# Substitutions in a nanobody designed against an Enterococcus cecorum BRCT domain-containing protein

The target is a BRCT domain-containing protein from Enterococcus cecorum.

Target sequence: MKQKYFVLTGRLNTMKREEAVRFIQEHGGIVQSMVTEKTDYLIVGSFQVNLFNQQHLSRKRKMANKLVEAGCEIHIINEEQLLSWMNDIGTA

Starting nanobody, numbered sequentially along the chain: DVQLQESGGGLVQAGGSLRLSCAASGSVSSFINLGWWRQAPGKEREFVARIDSGGDTDLADSVKGRFTISIDSAENTLALQMNRLKPEDTAVYYCFALTRGLYWGQGTQVTVSS

This is the structural model for those sequences.
Amino acid sequence: MKQKYFVLTGRLNTMKREEAVRFIQEHGGIVQSMVTEKTDYLIVGSFQVNLFNQQHLSRKRKMANKLVEAGCEIHIINEEQLLSWMNDIGTA
Amino acid sequence: DVQLQESGGGLVQAGGSLRLSCAASGSVSSFINLGWWRQAPGKEREFVARIDSGGDTDLADSVKGRFTISIDSAENTLALQMNRLKPEDTAVYYCFALTRGLYWGQGTQVTVSS
């Protein structure tokens, strides 16, 4: 995670958002409040589900998709992928 | 490194109960989060439940009211009590521990027959 820029959106089931932020920061990552051209990873959790939001993309995800189409290298990862990465760090 | 070992899996009829245990090499009271994920054949892993050091719990909607997560400080174990089991609960159950890192157990098979 060293020197990589992260944005979190949605809810994580395995841990609180603040715990994920702390983990990233402890491993040299930088957590941003919004997606920018510097963003390396967008971590997508779940959203509060209702009839109108069930398939709705977050504003952060929409911005990341836009920047990727413009040539930015942003990796969109889900909770399971984050957990796999965190496990690899813990066992390395 | 944290070592985690699940136990208590097996074959049970629908409507039955099982209690899973996860033994940890470190003190369970010192972990930020402890919990369970599961994976059914041919499916992605699914969150089941977590408990934090303050005793706050969260469970997946599919198991609320049927499963209970707890810490046994005397035995230094995490437990998952599974009641009113359904065939859809058939999976390998993995315990996890969050400390400075995220650690997984090897998994225990739970099979629910109709």

All structures and binding outcomes here are computer predictions, not measurements.

## 1. I32R+L34M+G101L

In the starting binder, CDR1 residue I32 rests against target E19, L34 has no steady target contact, and CDR3 residue G101 grazes target F23. The three substitutions presumably make the binder superior to its parent in predicted binding, and all are kept.

R32 forms a salt bridge with target E26 and lies against target R22 despite their like charges. L101 meets target G90, while M34 makes no steady contact. Binder N33, D56 and L98 also gain contacts with target M15, K16 and F23, respectively. Added charge pairing and nonpolar packing may both contribute, but neither is isolated here.

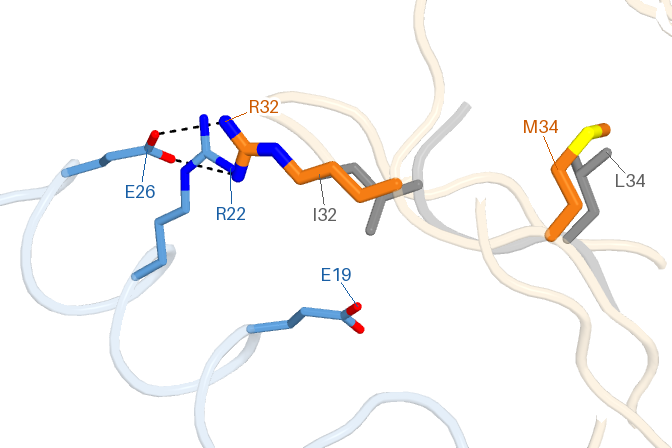
I32R and L34M near target E19, R22 and E26, with old side chains gray, new ones orange and target residues blue. Only one of the repeated predictions is pictured each time, with dashes for its possible hydrogen bonds; the description keeps to bonds found in a majority of the models.

## 2. R50Y

Binder R50, in CDR2, hydrogen-bonds to the backbone of target N13, touches T14 and M15, and sits near the like-charged R11. It would seem that R50Y leaves predicted affinity far lower. The mutant cannot be placed reliably on the target. A rigid tyrosine may be unable to follow this loop as arginine does.

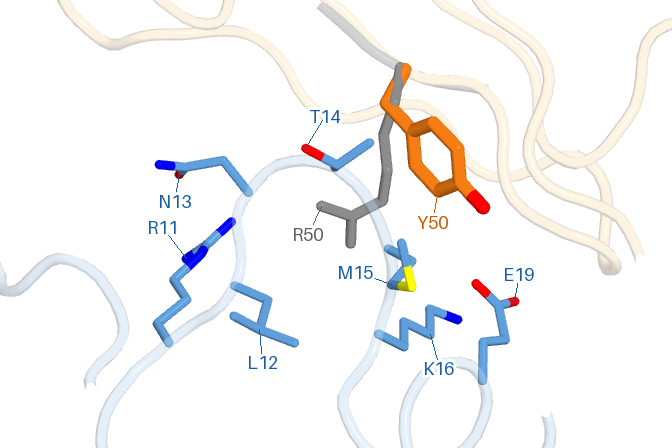
R50Y laid onto the parent's pose, beside target residues R11 to K16 and E19.

## 3. R32N

Binder R32 lies along target R22 and pairs with E26. After R32N, the binder is expected to bind more loosely. Its placement is uncertain, but a short, neutral asparagine cannot supply the salt bridge, which may explain the loss.

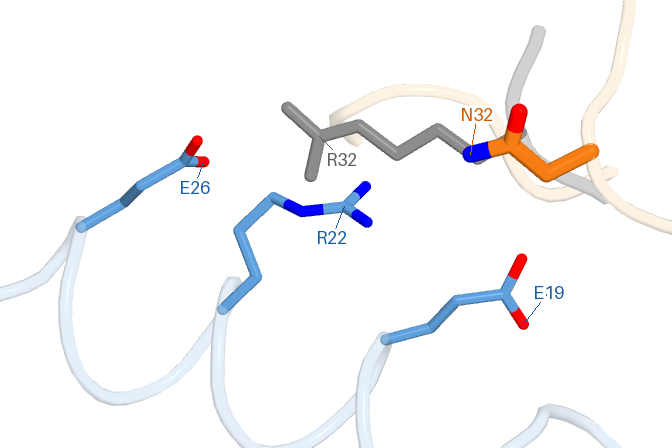
R32N near target E19, R22 and E26.

## 4. D58K

Binder D58, in CDR2, forms a salt bridge with target R11. Calculations indicate that D58K favors complex formation, and this mutant becomes the parent.

K58 lies against target N13 and hydrogen-bonds to it, although it is near the positive R11. Binder F47 gains contact with target T14, and binder R50 is no longer close to R11. A better fit to the loop apparently outweighs the lost charge pair.

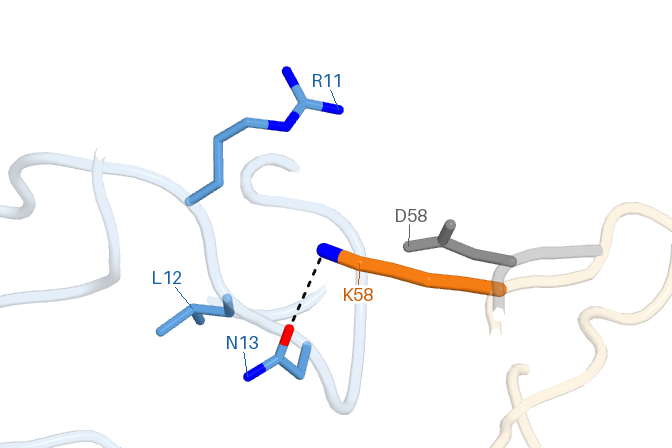
D58K beside target R11, L12 and N13.

## 5. R100L+L101S+L102N

In the binder's CDR3, R100 touches target H27, L101 touches G90, and L102 covers L83 and M86. The predicted outcome is a greatly destabilized complex. No dependable binding geometry emerges. Polar side chains at 101 and 102 plausibly suit this nonpolar surface poorly, though the three effects cannot be separated.

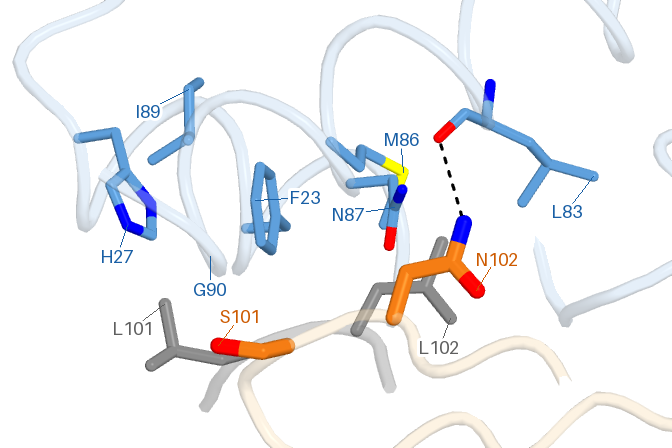
L102N and L101S near target F23, L83, M86, N87 and G90.

## 6. R32Q+N33L+D56W

Binder R32 pairs with target E26, N33 hydrogen-bonds to E19 and touches M15, and D56 pairs with K16. The prediction for this mutant is greatly weakened binding. Its contacts cannot be assigned with confidence. Removing the polar partners of these charged target residues together is a likely cause.

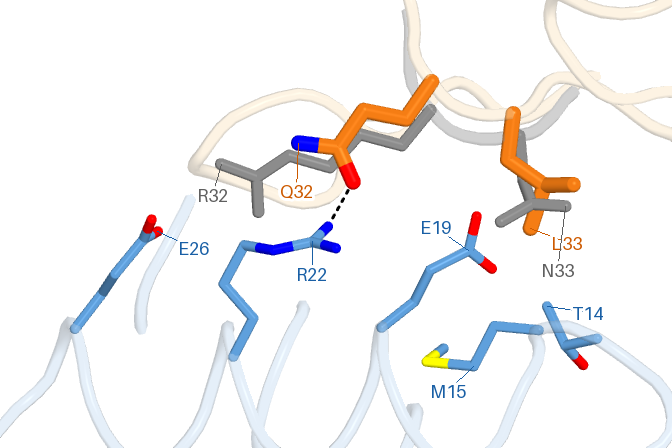
N33L and R32Q near target M15, E19, R22 and E26.

## 7. N33W+R50W+K58T

Binder N33 hydrogen-bonds to target E19, while R50 and K58 both hydrogen-bond to target N13. In modelled binding, these substitutions presumably make the binder far inferior to the parent. The mutant finds no convincing position, perhaps because two bulky tryptophans crowd the target loop and disrupt its hydrogen bonds to the binder.

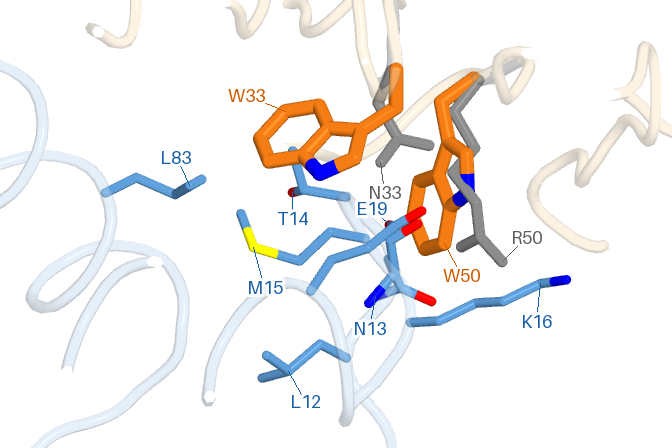
R50W and N33W laid onto the parent's pose, near target N13, T14, M15 and E19.

## 8. R32L+N33Y+L101S

Binder R32 and N33 engage target E26 and E19, and L101 rests on target G90. The combination appears to leave computed affinity much lower. The geometry is too uncertain to interpret. A lost charge at 32, extra bulk at 33 and less nonpolar surface at 101 could each play a part.

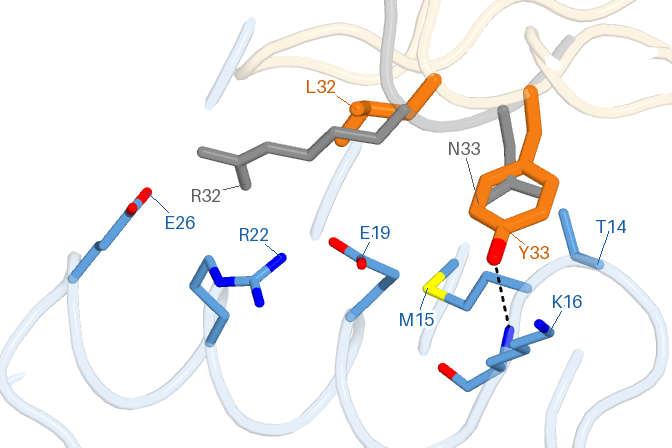
N33Y and R32L near target M15, E19, R22 and E26.

## 9. R100N

Binder R100 leans on target H27. After R100N, the binder is predicted to bind about as before, and the parent is retained. N100 only brushes target F23, E26 and H27, suggesting that the arginine's contact contributes little.

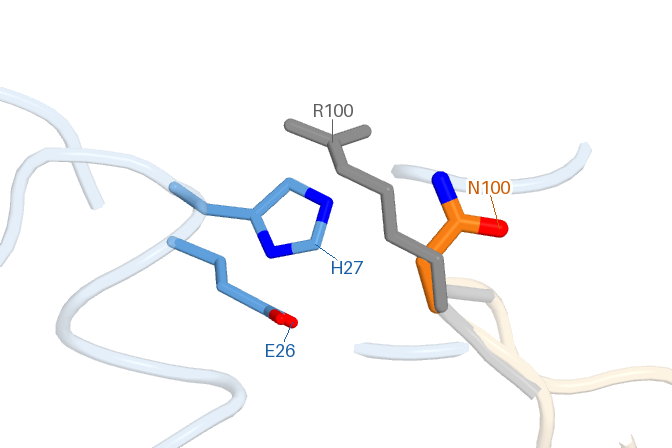
R100N beside target E26 and H27.

## 10. R32S

Binder R32 spans R22 and E26 on a target helix. Calculations indicate that R32S disfavors complex formation. S32 makes only marginal contact with target E19. Binder N33 and R50 also lose target M15, and F47 loses T14, so the long arginine may help seat the wider interface.

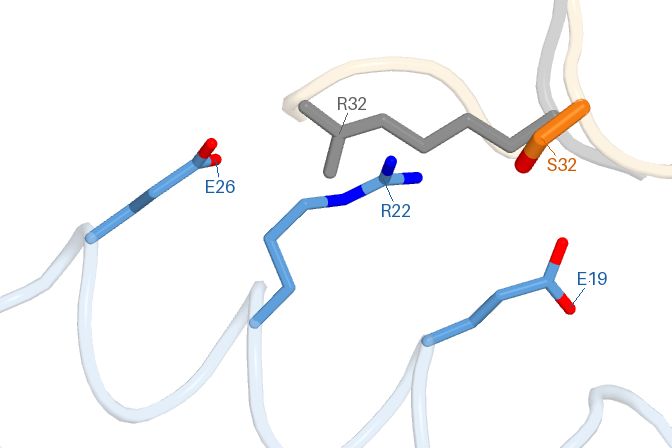
R32S near target E19, R22 and E26.

## 11. R32T

Threonine, a branched residue, replaces the same binder arginine that contacts target R22 and E26. The computed outcome is a less stable complex. T32 scarcely reaches target E19. Binder D56 loses its salt bridge to target K16, and F47 and L98 lose T14 and F23. As with asparagine and serine, missing length and charge probably account for the result.

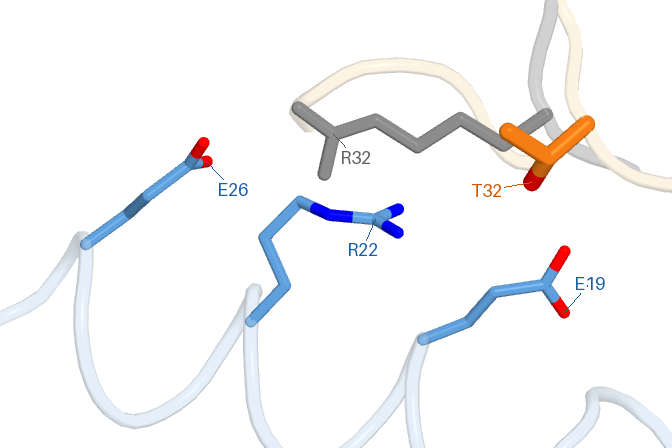
R32T near target E19, R22 and E26.

## 12. N33L

Binder N33 touches target M15 and hydrogen-bonds to E19. The prediction for N33L alone is weaker binding. L33 still touches M15, but its side chain cannot hydrogen-bond to E19. Binder R50 also loses M15 and its bond to the target N13 backbone. Since leucine is similar in size to asparagine, the polar amide seems to be what matters.

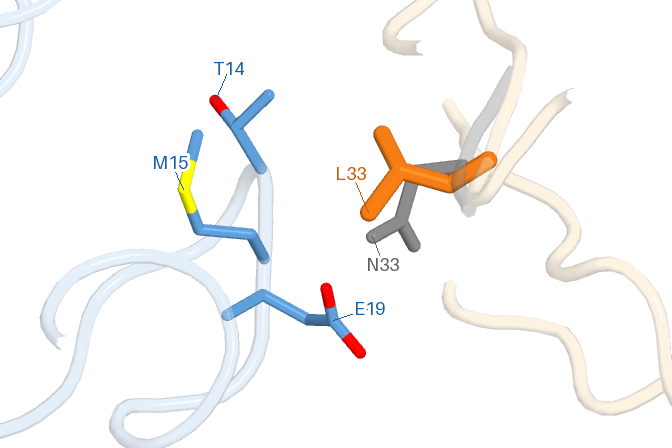
N33L beside target T14, M15 and E19.

## 13. L102F

Binder L102 sits on the helical target residues L83 and M86. L102F presumably makes the binder superior to the parent in predicted binding, and it is carried forward.

F102 keeps both contacts, adds target T14 and N87, and hydrogen-bonds to N87 through its backbone. The broad aromatic ring probably fills the space between the target's loop and helix more completely.

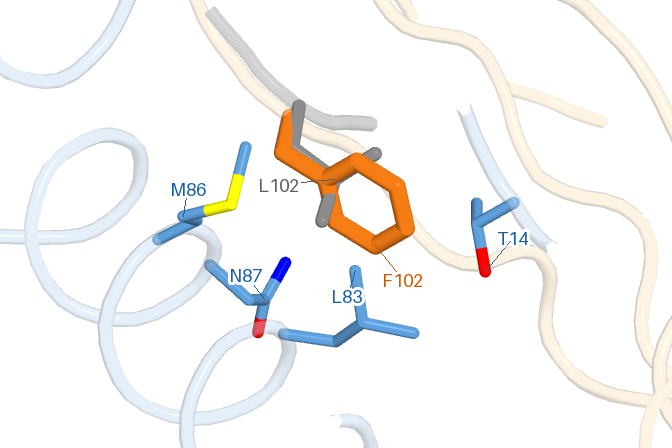
L102F among target T14, L83, M86 and N87.

## 14. K58D+L101G+F102L

This mutant restores three starting residues. In the parent, K58 hydrogen-bonds to target N13, L101 meets G90, and F102 contacts T14, L83, M86 and N87. It would seem that the reversion leaves predicted affinity lower.

D58 regains target R11, G101 makes only glancing contacts, and L102 keeps the backbone bond to N87 but packs against L83 and M86 alone. Binder N33 loses target M15 and E19, and R50 loses its packing against N13. New contacts, including a salt bridge from binder R100 to target E26, apparently do not compensate.

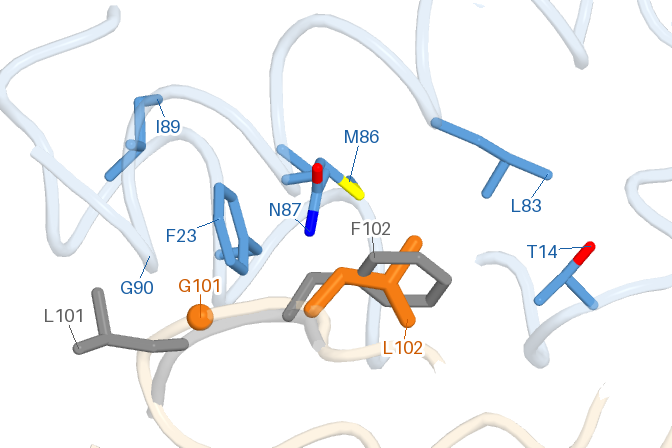
F102L and L101G near target T14, F23, L83, M86, N87 and G90.

## 15. Y103F

Binder Y103, in CDR3, is in faint contact with target N87. After Y103F, the binder is expected to bind much as before, so the parent stays. F103 merely skims target N87 and G90, which suggests that the hydroxyl matters little at this edge of the interface.

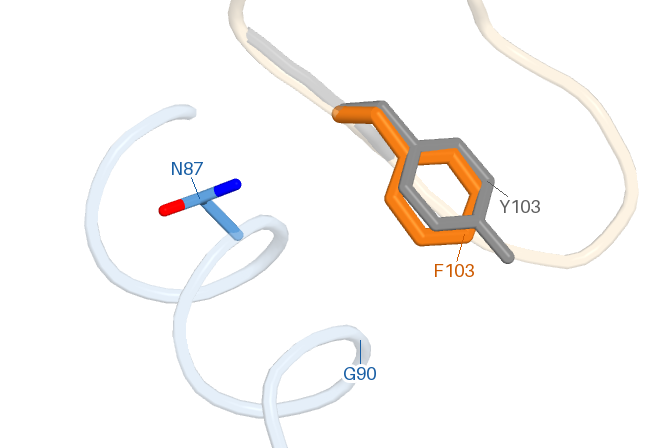
Y103F near target N87 and G90.

## 16. F102M

Binder F102 contacts target T14, L83, M86 and N87, with a backbone hydrogen bond to N87. Calculations indicate that F102M strongly disfavors complex formation. M102 retains only the M86 contact. Hydrophobicity alone thus appears insufficient, and a slender, flexible methionine may fill this site less well than a ring or a branched leucine.

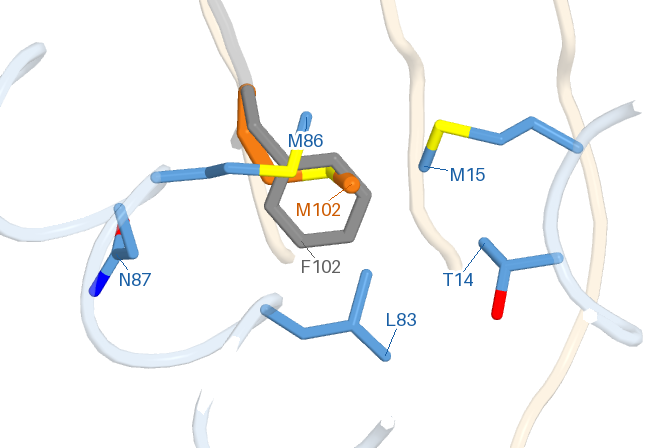
F102M among target T14, M15, L83, M86 and N87.

## Final design and target preferences

The best design is mutant 13, which carries I32R+L34M+D58K+G101L+L102F. Its predicted binding is far better than that of the starting design, and its interface is modelled with moderate confidence.

Final sequence: DVQLQESGGGLVQAGGSLRLSCAASGSVSSFRNMGWWRQAPGKEREFVARIDSGGDTKLADSVKGRFTISIDSAENTLALQMNRLKPEDTAVYYCFALTRLFYWGQGTQVTVSS

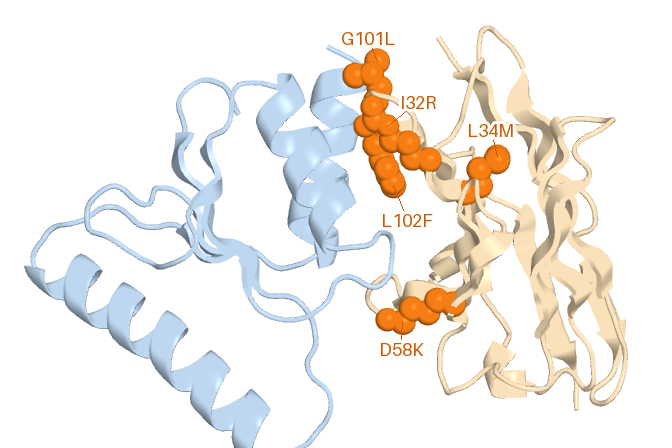
The whole final complex, with the target pale blue, the binder pale orange and side chains that differ from the start as orange spheres.

The predictions favor a binder that is polar in CDR1 and CDR2 and nonpolar where CDR3 meets the target. In CDR1, they favor a long, positive arginine at 32 to reach target E26, and an asparagine at 33 to hydrogen-bond to E19. In CDR2, arginine at 50 and lysine at 58 hold target N13, while D52 and D56 pair with K16. In CDR3, phenylalanine is preferred at 102, where it bridges target T14 and the helix bearing L83, M86 and N87. Binder L101 adds contact with target G90, although neither it nor M34 is tested alone. Framework residues W37, F47 and W104 provide further aromatic packing, but are never varied.

The predictions argue against short, neutral residues at binder position 32, leucine at 33, tyrosine at 50 and methionine at 102. Combinations that put bulky rings at 33 or polar residues at 101 and 102 also fare poorly. Positions 100 and 103 each tolerate the one substitution tested there alone, with no predicted gain.